# Shaping a minibinder against a bacterial acyl-CoA-binding protein

## The starting interface

The starting design was an 85-residue helical minibinder, set against a largely helical face of a bacterial acyl-CoA-binding protein. All structures described here were computed, so every effect on binding is a prediction rather than a measurement.

Starting binder: SNLSEEEAVAIIDEIIDRVVENYEPGDFFGDNLDEAQIDDLGDFLVDKMFEAFARLFSAISPEIIERKREKFKRKFRAHMRRLAQ

Target: MDIHQQFEQAQEQLNTLTTRPNNDMLLSLYSLFKQASEGDCTGTRPSAFSMAKFAKFTAWEKQAGRSAEECMEEYIDLVKRLVN

Predicted structure:
């Protein structure tokens, strides 16, 4: 199974979880997904007045420069820890 | 940044007040959170914002930053309790 197929499978596995991952894990998964799927953050920085949007944008911004494959590998590893 | 400590503190206080007013459920990963999960999420998000504030507002002493962080957490929790009533 190639890395893109593993990445899609990990997304499906994540949707089957019945226990909510901790907040650090959720933010990491979000940022890796965005970097892998869309590349470097290029959108307008949201207002700090929305805490969640600000945290999401900042976490995605920190992934800048990482390749899609690199982020897919880390995402897959994190999901494996959550389901195993 | 070229901001004085007094100017940076005023900006942070404005942000704190505005964030509580503009909180929108569902902005972060999932729904149906219980009260403890909401408090934990709020604390987490405040901590993430203050990581950024430390970089953006280097003029503010660490002691003041920590007091504002704790004030923000208390205001957010109080707000969420009011919404639940």
């Amino acid at each position: 199974m190639d890395i893109h197929q593993q990445f899609e499978q990990a997304q499906e596995q994540l949707n089957t979880l019945t226990t909510r991952p901790n907040n650090d894990m959720l933010l990491s998964l979000y940022s890796l997904f965005k970097q892998a799927s869309e590349g470097d953050c290029t959108g307008t920085r949201p207002s700090a007045f929305s805490m969640a949007k600000f945290a999401k944008f900042t976490a995605w911004e920190k992934q800048a420069g990482r390749s899609a494959e690199e982020c897919m590998e880390e995402y897959i590893d994190l999901v494996k820890r959550l389901v195993n | 940044s070229n901001l004085s400590e007094e100017e940076a503190v005023a900006i942070i206080d404005e942000i704190i007040d505005r964030v509580v007013e503009n909180y929108e459920p569902g902005d972060f990963f999932g729904d149906n959170l219980d009260e403890a999960q909401i408090d934990d999420l709020g604390d987490f998000l405040v901590d993430k914002m203050f990581e950024a504030f430390a970089r953006l507002f280097s003029a503010i002493s660490p002691e003041i930053i920590e007091r504002k962080r704790e004030k923000f957490k208390r205001k957010f929790r109080a707000h969420m309790r009011r919404l639940a009533q």

The binder's first helix covered target F49 and M51. The following loop laid F28 and F29 against a patch including target L26, L27, Y30 and K56. From the second helix, F44 met target N23, D24 and L27, while K48 formed a salt bridge with target D24. Throughout, residues belong to the binder unless assigned to the target.

## The second helix and its flanking loops

Round 1 scored the D34->T, Q37->E variant; the predicted verdict was inconsequential, and the starting design remained the running best. Position 34 made no lasting contact in either form, and position 37 only grazed target R20, even with a complementary charge.

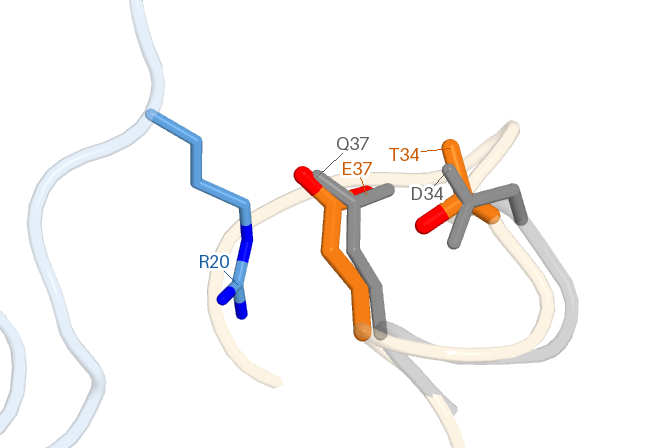
D34->T and Q37->E with target R20, showing old side chains in gray, new ones in orange and target residues in blue. The close-ups each come from a single predicted structure, whose polar contacts are dashed; the discussion ignores those that don't recur across predictions.

Under F29->S and F44->M in round 2, the modelled interaction was disfavoured. Serine gave up the ring's packing against target L26, L27, Y30 and K56, as well as a backbone hydrogen bond to target R20. Methionine kept target N23 and L27, but target D24 lost both this neighbour and its salt bridge. Either missing ring could have been responsible.

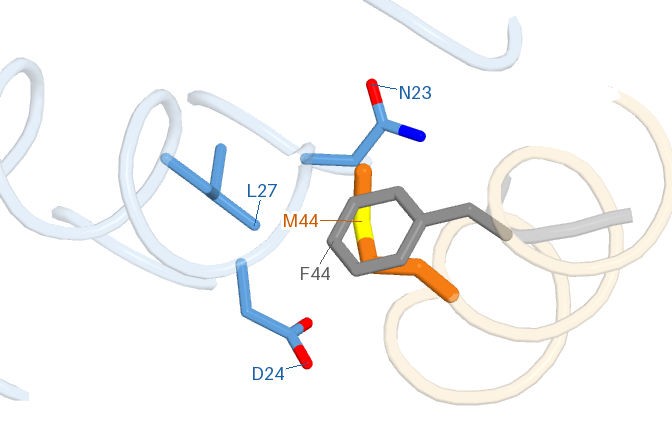
F44->M beside target N23, D24 and L27.

Following K48->Y and F53->R in round 3, the binder was predicted to bind more strongly, and both edits were carried forward. Tyrosine traded the salt bridge for packing against target F54, A55 and T58 and a hydrogen bond to the backbone of target A59. Arginine reached target F54 from a previously disengaged position, so either edit may have helped.

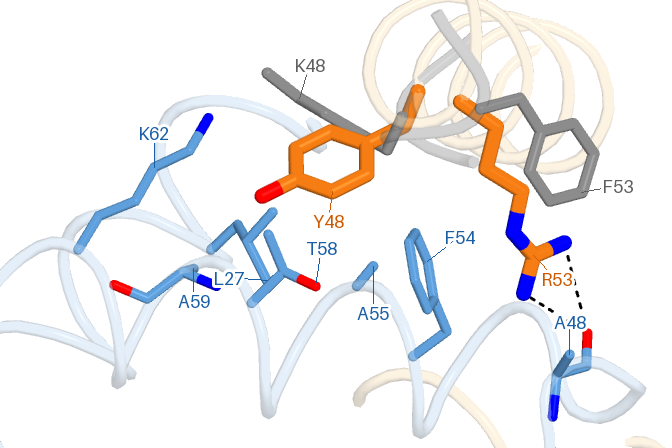
K48->Y and F53->R among target L27, A48, F54, A55, T58, A59 and K62.

For F28->S with F29->K in round 4, the computed verdict was strongly detrimental. The two rings had shared target L27 and covered its surroundings, and with polar replacements the binder could not be placed reliably. The loop probably served as a hydrophobic anchor.

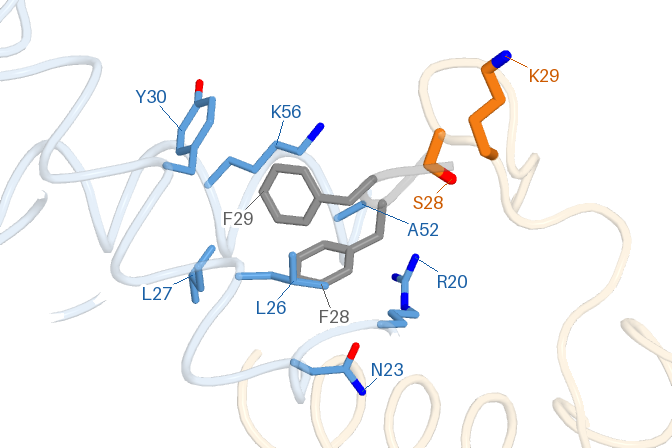
F28->S and F29->K laid onto the earlier pose, with target R20, N23, L26, L27, Y30, A52 and K56.

With Q37->E and L41->M in round 5, the predicted interaction was favoured, and this variant became the running best. Glutamate now rested against target R20, whereas methionine loosened the contact with target N23. Charge attraction was a plausible cause, although no salt bridge appeared and the same glutamate had brought no evident benefit in round 1.

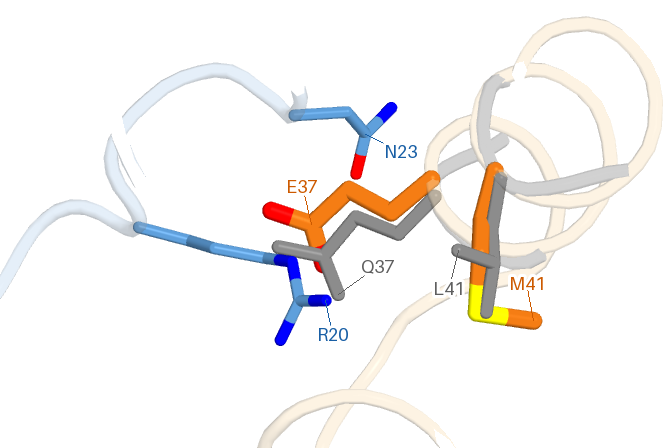
Q37->E and L41->M near target R20 and N23.

After M41->L and Y48->K in round 6, modelled binding was stronger again. Both reversions were kept, so the running best differed from the start only by Q37->E and F53->R. The restored lysine lay against target M51 and A55, without its original salt bridge. Elsewhere, I15 met target F49, Y23 met target A52, and D27 formed a salt bridge with target K53. This resettling may have outweighed the loss of the tyrosine's contacts.

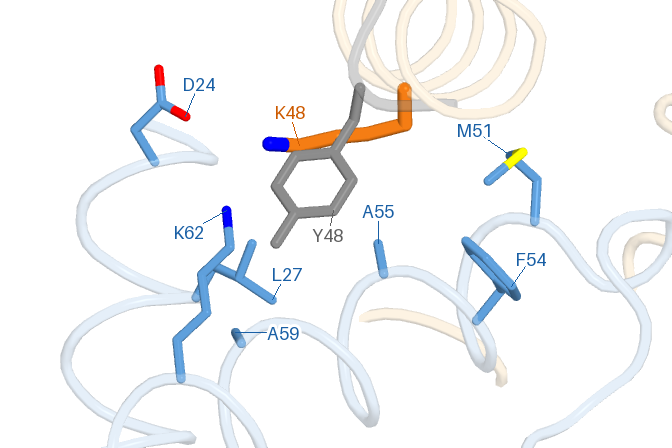
Y48->K among target D24, L27, M51, F54, A55, A59 and K62.

Round 7 assessed E37->D with K48->D; the predicted effect was severely detrimental. No dependable binding arrangement emerged. Aspartate may have been too short to reach target R20 from position 37, and at position 48 it reversed the charge near target D24 while removing the long stem that had lain on target M51 and A55.

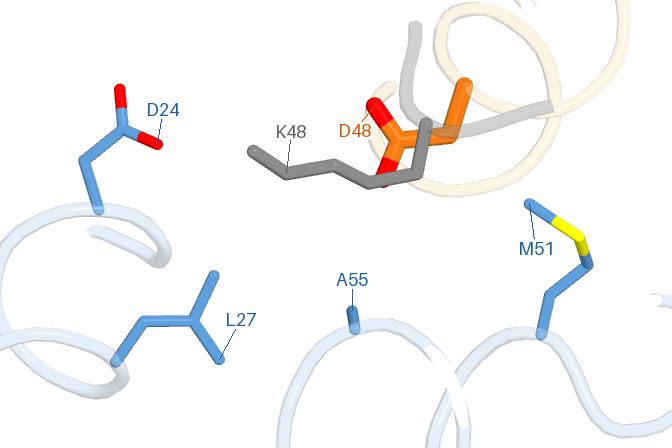
K48->D with target D24, L27, M51 and A55.

## Around target A52 and K53

Under E24->G and D27->Y in round 8, the computed interaction was heavily disfavoured. Tyrosine lay against target A52 and K53 but lacked the aspartate's salt bridge and its backbone hydrogen bond to target K56. Glycine removed a second acid near target K53, and the neighbouring phenylalanines shifted, suggesting that the acids had helped position the loop.

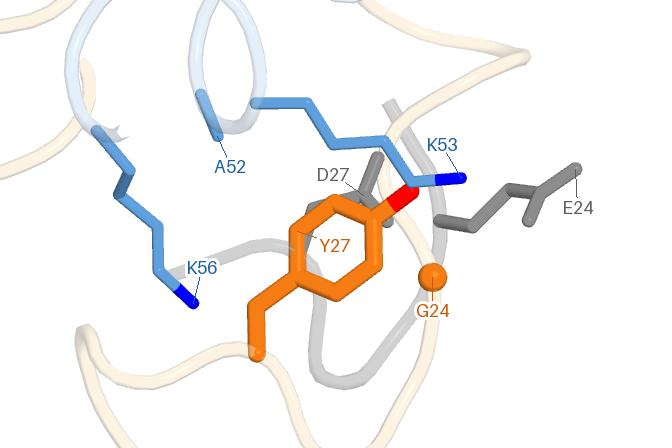
E24->G and D27->Y beside target A52, K53 and K56.

Following A10->D and K48->M in round 9, the binder was expected to bind much more weakly. Position 10 stayed off the interface, and methionine kept the lysine's partners, target M51 and A55, so local contacts explained little. Farther away, target K53 switched its salt bridge from D27 to E24, and F44 lost touch with target D24.

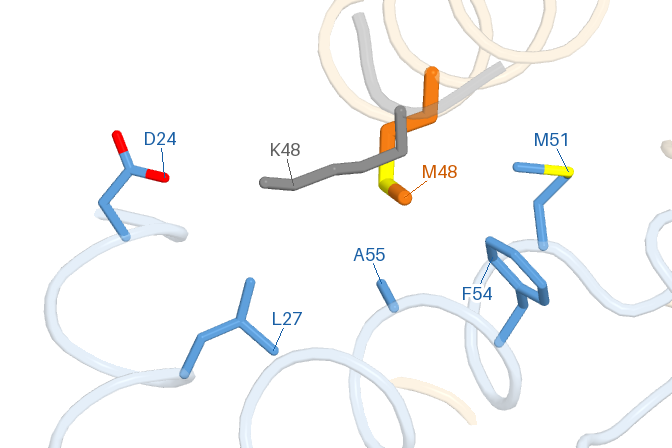
K48->M among target D24, L27, M51, F54 and A55.

Round 10 paired K48->I with R53->F; the modelled verdict was strongly detrimental. Isoleucine contacted target F54 in place of target M51, while phenylalanine lost the arginine's packing and hydrogen bond at target A48, whose backbone had accepted that bond. The D27 salt bridge also disappeared, leaving several possible causes.

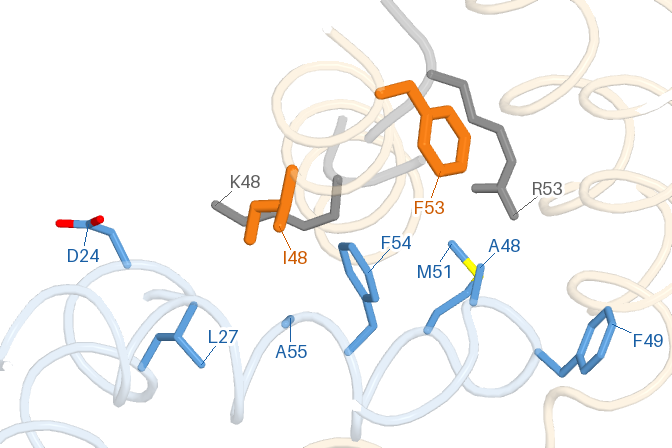
K48->I and R53->F with target D24, L27, A48, F49, M51, F54 and A55.

With F28->H and R53->K in round 11, the predicted interaction was disfavoured. Histidine left target N23, L27 and A52 and lay against target Y30 and K56, while lysine only brushed target A48. D27 lost both polar links. Retaining a ring and a positive charge was apparently not enough, perhaps because histidine is more polar than phenylalanine and lysine has less reach than arginine.

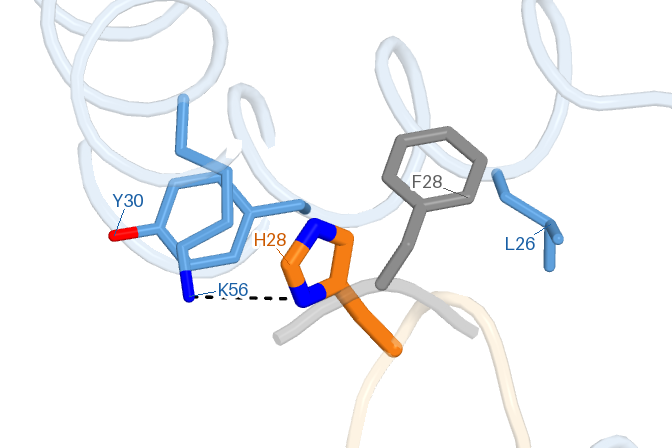
F28->H with target L26, Y30 and K56, the old binder laid onto the new pose.

After I15->V and Y23->K in round 12, computed binding was far weaker. The original residues had covered target F49 and A52, and the variant found no convincing placement. A charge facing the nonpolar target A52 may have been costly, but the two edits were not separated.

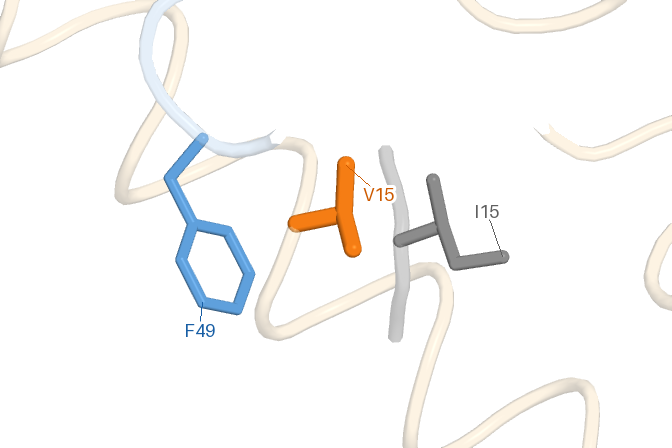
I15->V beside target F49.

## The target's N23 helix and the binder's aromatic loop

Round 13 scored L41->V with F44->L; the prediction was strongly detrimental. Valine remained marginal to the interface, and leucine held target N23 and L27 but not target D24. The loop also shifted, costing D27 both polar links, so the smaller side chains may have changed how the binder was seated.

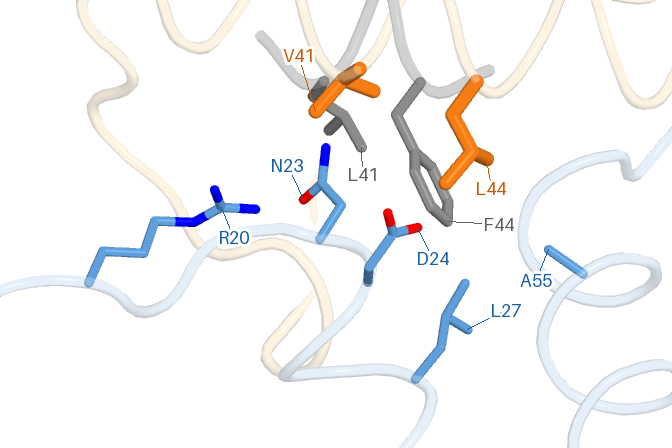
L41->V and F44->L near target R20, N23, D24, L27 and A55.

Under R18->I and D27->F in round 14, the modelled interaction was greatly disfavoured. Isoleucine still covered target F49, and phenylalanine preserved the backbone hydrogen bond to target K56. However, the ring could touch target K53 without pairing with its charge, and R53 lost its bond to target A48. As in round 8, packing seemed a poor substitute for the acid.

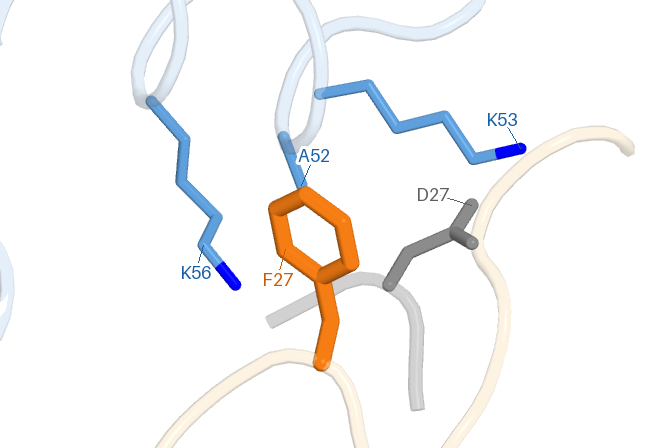
D27->F beside target A52, K53 and K56.

Following L41->Y and F44->I in round 15, the binder was predicted to bind much more weakly. Its position on the target became uncertain. Tyrosine may have crowded target N23, or the branched isoleucine may have fitted poorly where a flat ring had spanned target N23, D24 and L27.

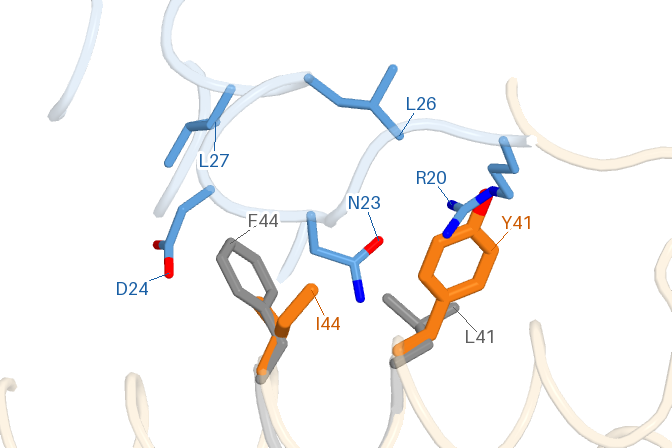
L41->Y and F44->I laid onto the earlier pose, with target R20, N23, D24, L26 and L27.

For F29->W with R53->F in round 16, the computed verdict was severely detrimental. Tryptophan kept every partner of the original ring, whereas position 53 let go of target A48. As in round 10, I15 and Y23 lost their packing and D27 its salt bridge. The repetition cast suspicion on the shared R53->F edit, without clearing tryptophan.

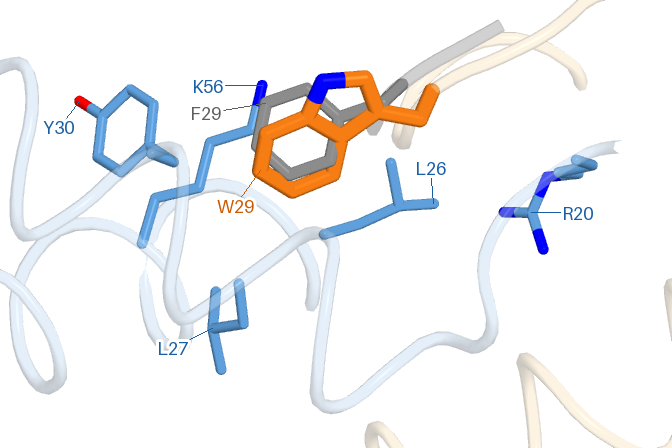
F29->W among target R20, L26, L27, Y30 and K56.

With E24->T and D27->L in round 17, the predicted interaction was heavily disfavoured. No reliable complex was available to inspect, but removing both acids near target K53 presumably deprived the loop of its electrostatic match.

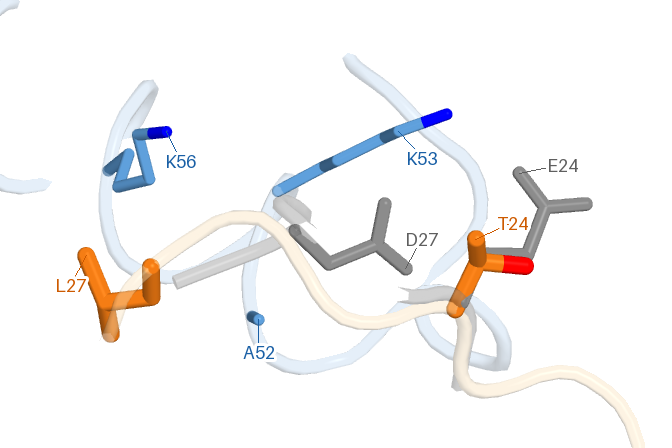
E24->T and D27->L laid onto the earlier pose, with target A52, K53 and K56.

## The surface around target F49 and F54

After L41->N and A52->F in round 18, modelled binding was far weaker. Asparagine gained a hydrogen bond to target N23, and phenylalanine spread over target M51, F54, A55 and T58, though R53 stopped packing against target A48. These contacts did not readily explain the result; crowding by the ring or the cost of stripping water from the amide may have contributed.

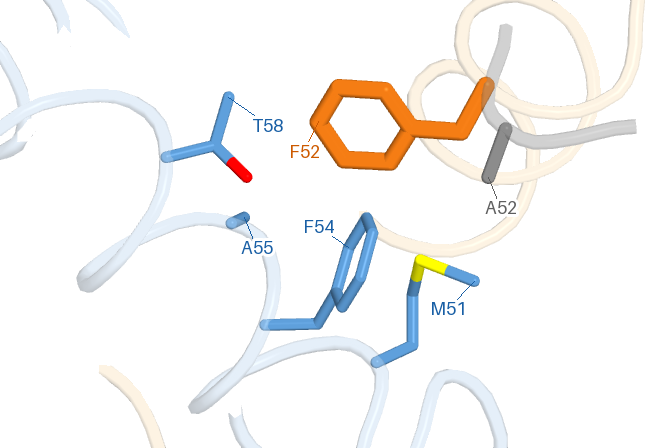
A52->F against target M51, F54, A55 and T58.

Round 19 scored I15->V with A54->P; the predicted verdict was beneficial, and both edits were kept. Valine maintained the contact with target F49, and position 54 had no stable target contact before or after, so the interface offered no clear explanation. Proline may have stiffened the start of the third helix. The tolerance of valine here suggested that Y23->K had been the damaging edit in round 12.

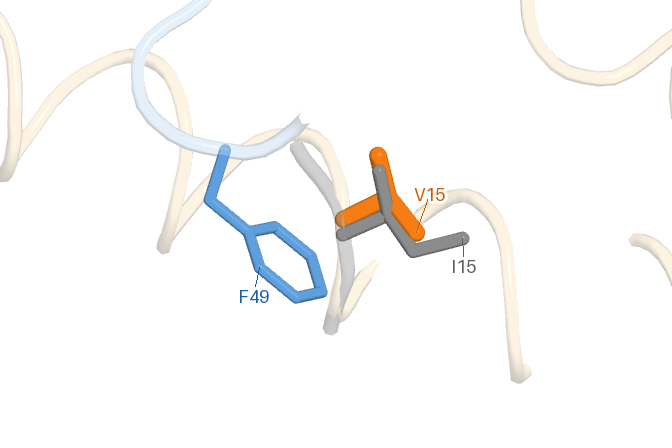
I15->V against target F49.

## The interface as a whole

The best design came from round 19 and carried I15->V, Q37->E, F53->R and A54->P. It was predicted to bind far better than the start, through a confidently modelled interface.

Final binder: SNLSEEEAVAIIDEVIDRVVENYEPGDFFGDNLDEAEIDDLGDFLVDKMFEARPRLFSAISPEIIERKREKFKRKFRAHMRRLAQ

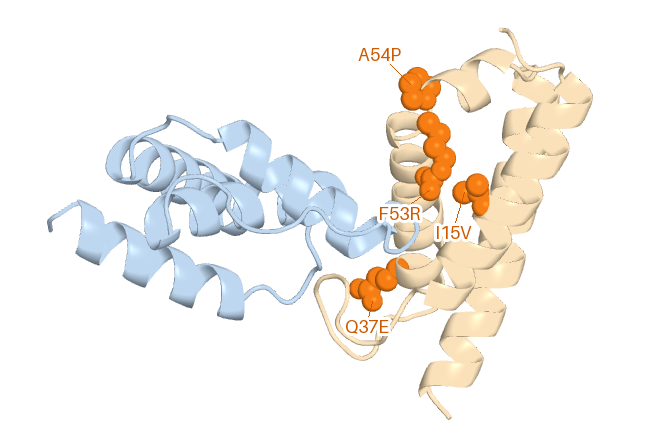
The final complex, with the target in pale blue, the binder in pale orange and side chains that differ from the start as orange spheres.

The predictions favoured a binder that covered two hydrophobic patches. Phenylalanines at 28, 29 and 44 occupied the surface around target L26, L27 and Y30. Aliphatic residues at 15, 19, 45 and 49, together with Y23, covered target F49, M51 and A52. Around these patches, the preferred residues were aspartate at 27 for target K53, glutamate at 37 beside target R20, lysine at 48 across target M51 and A55, and arginine at 53 for the backbone of target A48. Leucine at 41, a small residue at 52 and proline at 54 completed the favoured arrangement.

Because edits came in pairs, these individual preferences remain inferences. Taken together, the predictions argued against shrinking the phenylalanines or making them polar, placing a charge at 23, and exchanging D27, K48 or R53 for hydrophobic residues, even when the replacement touched as much of the target as before.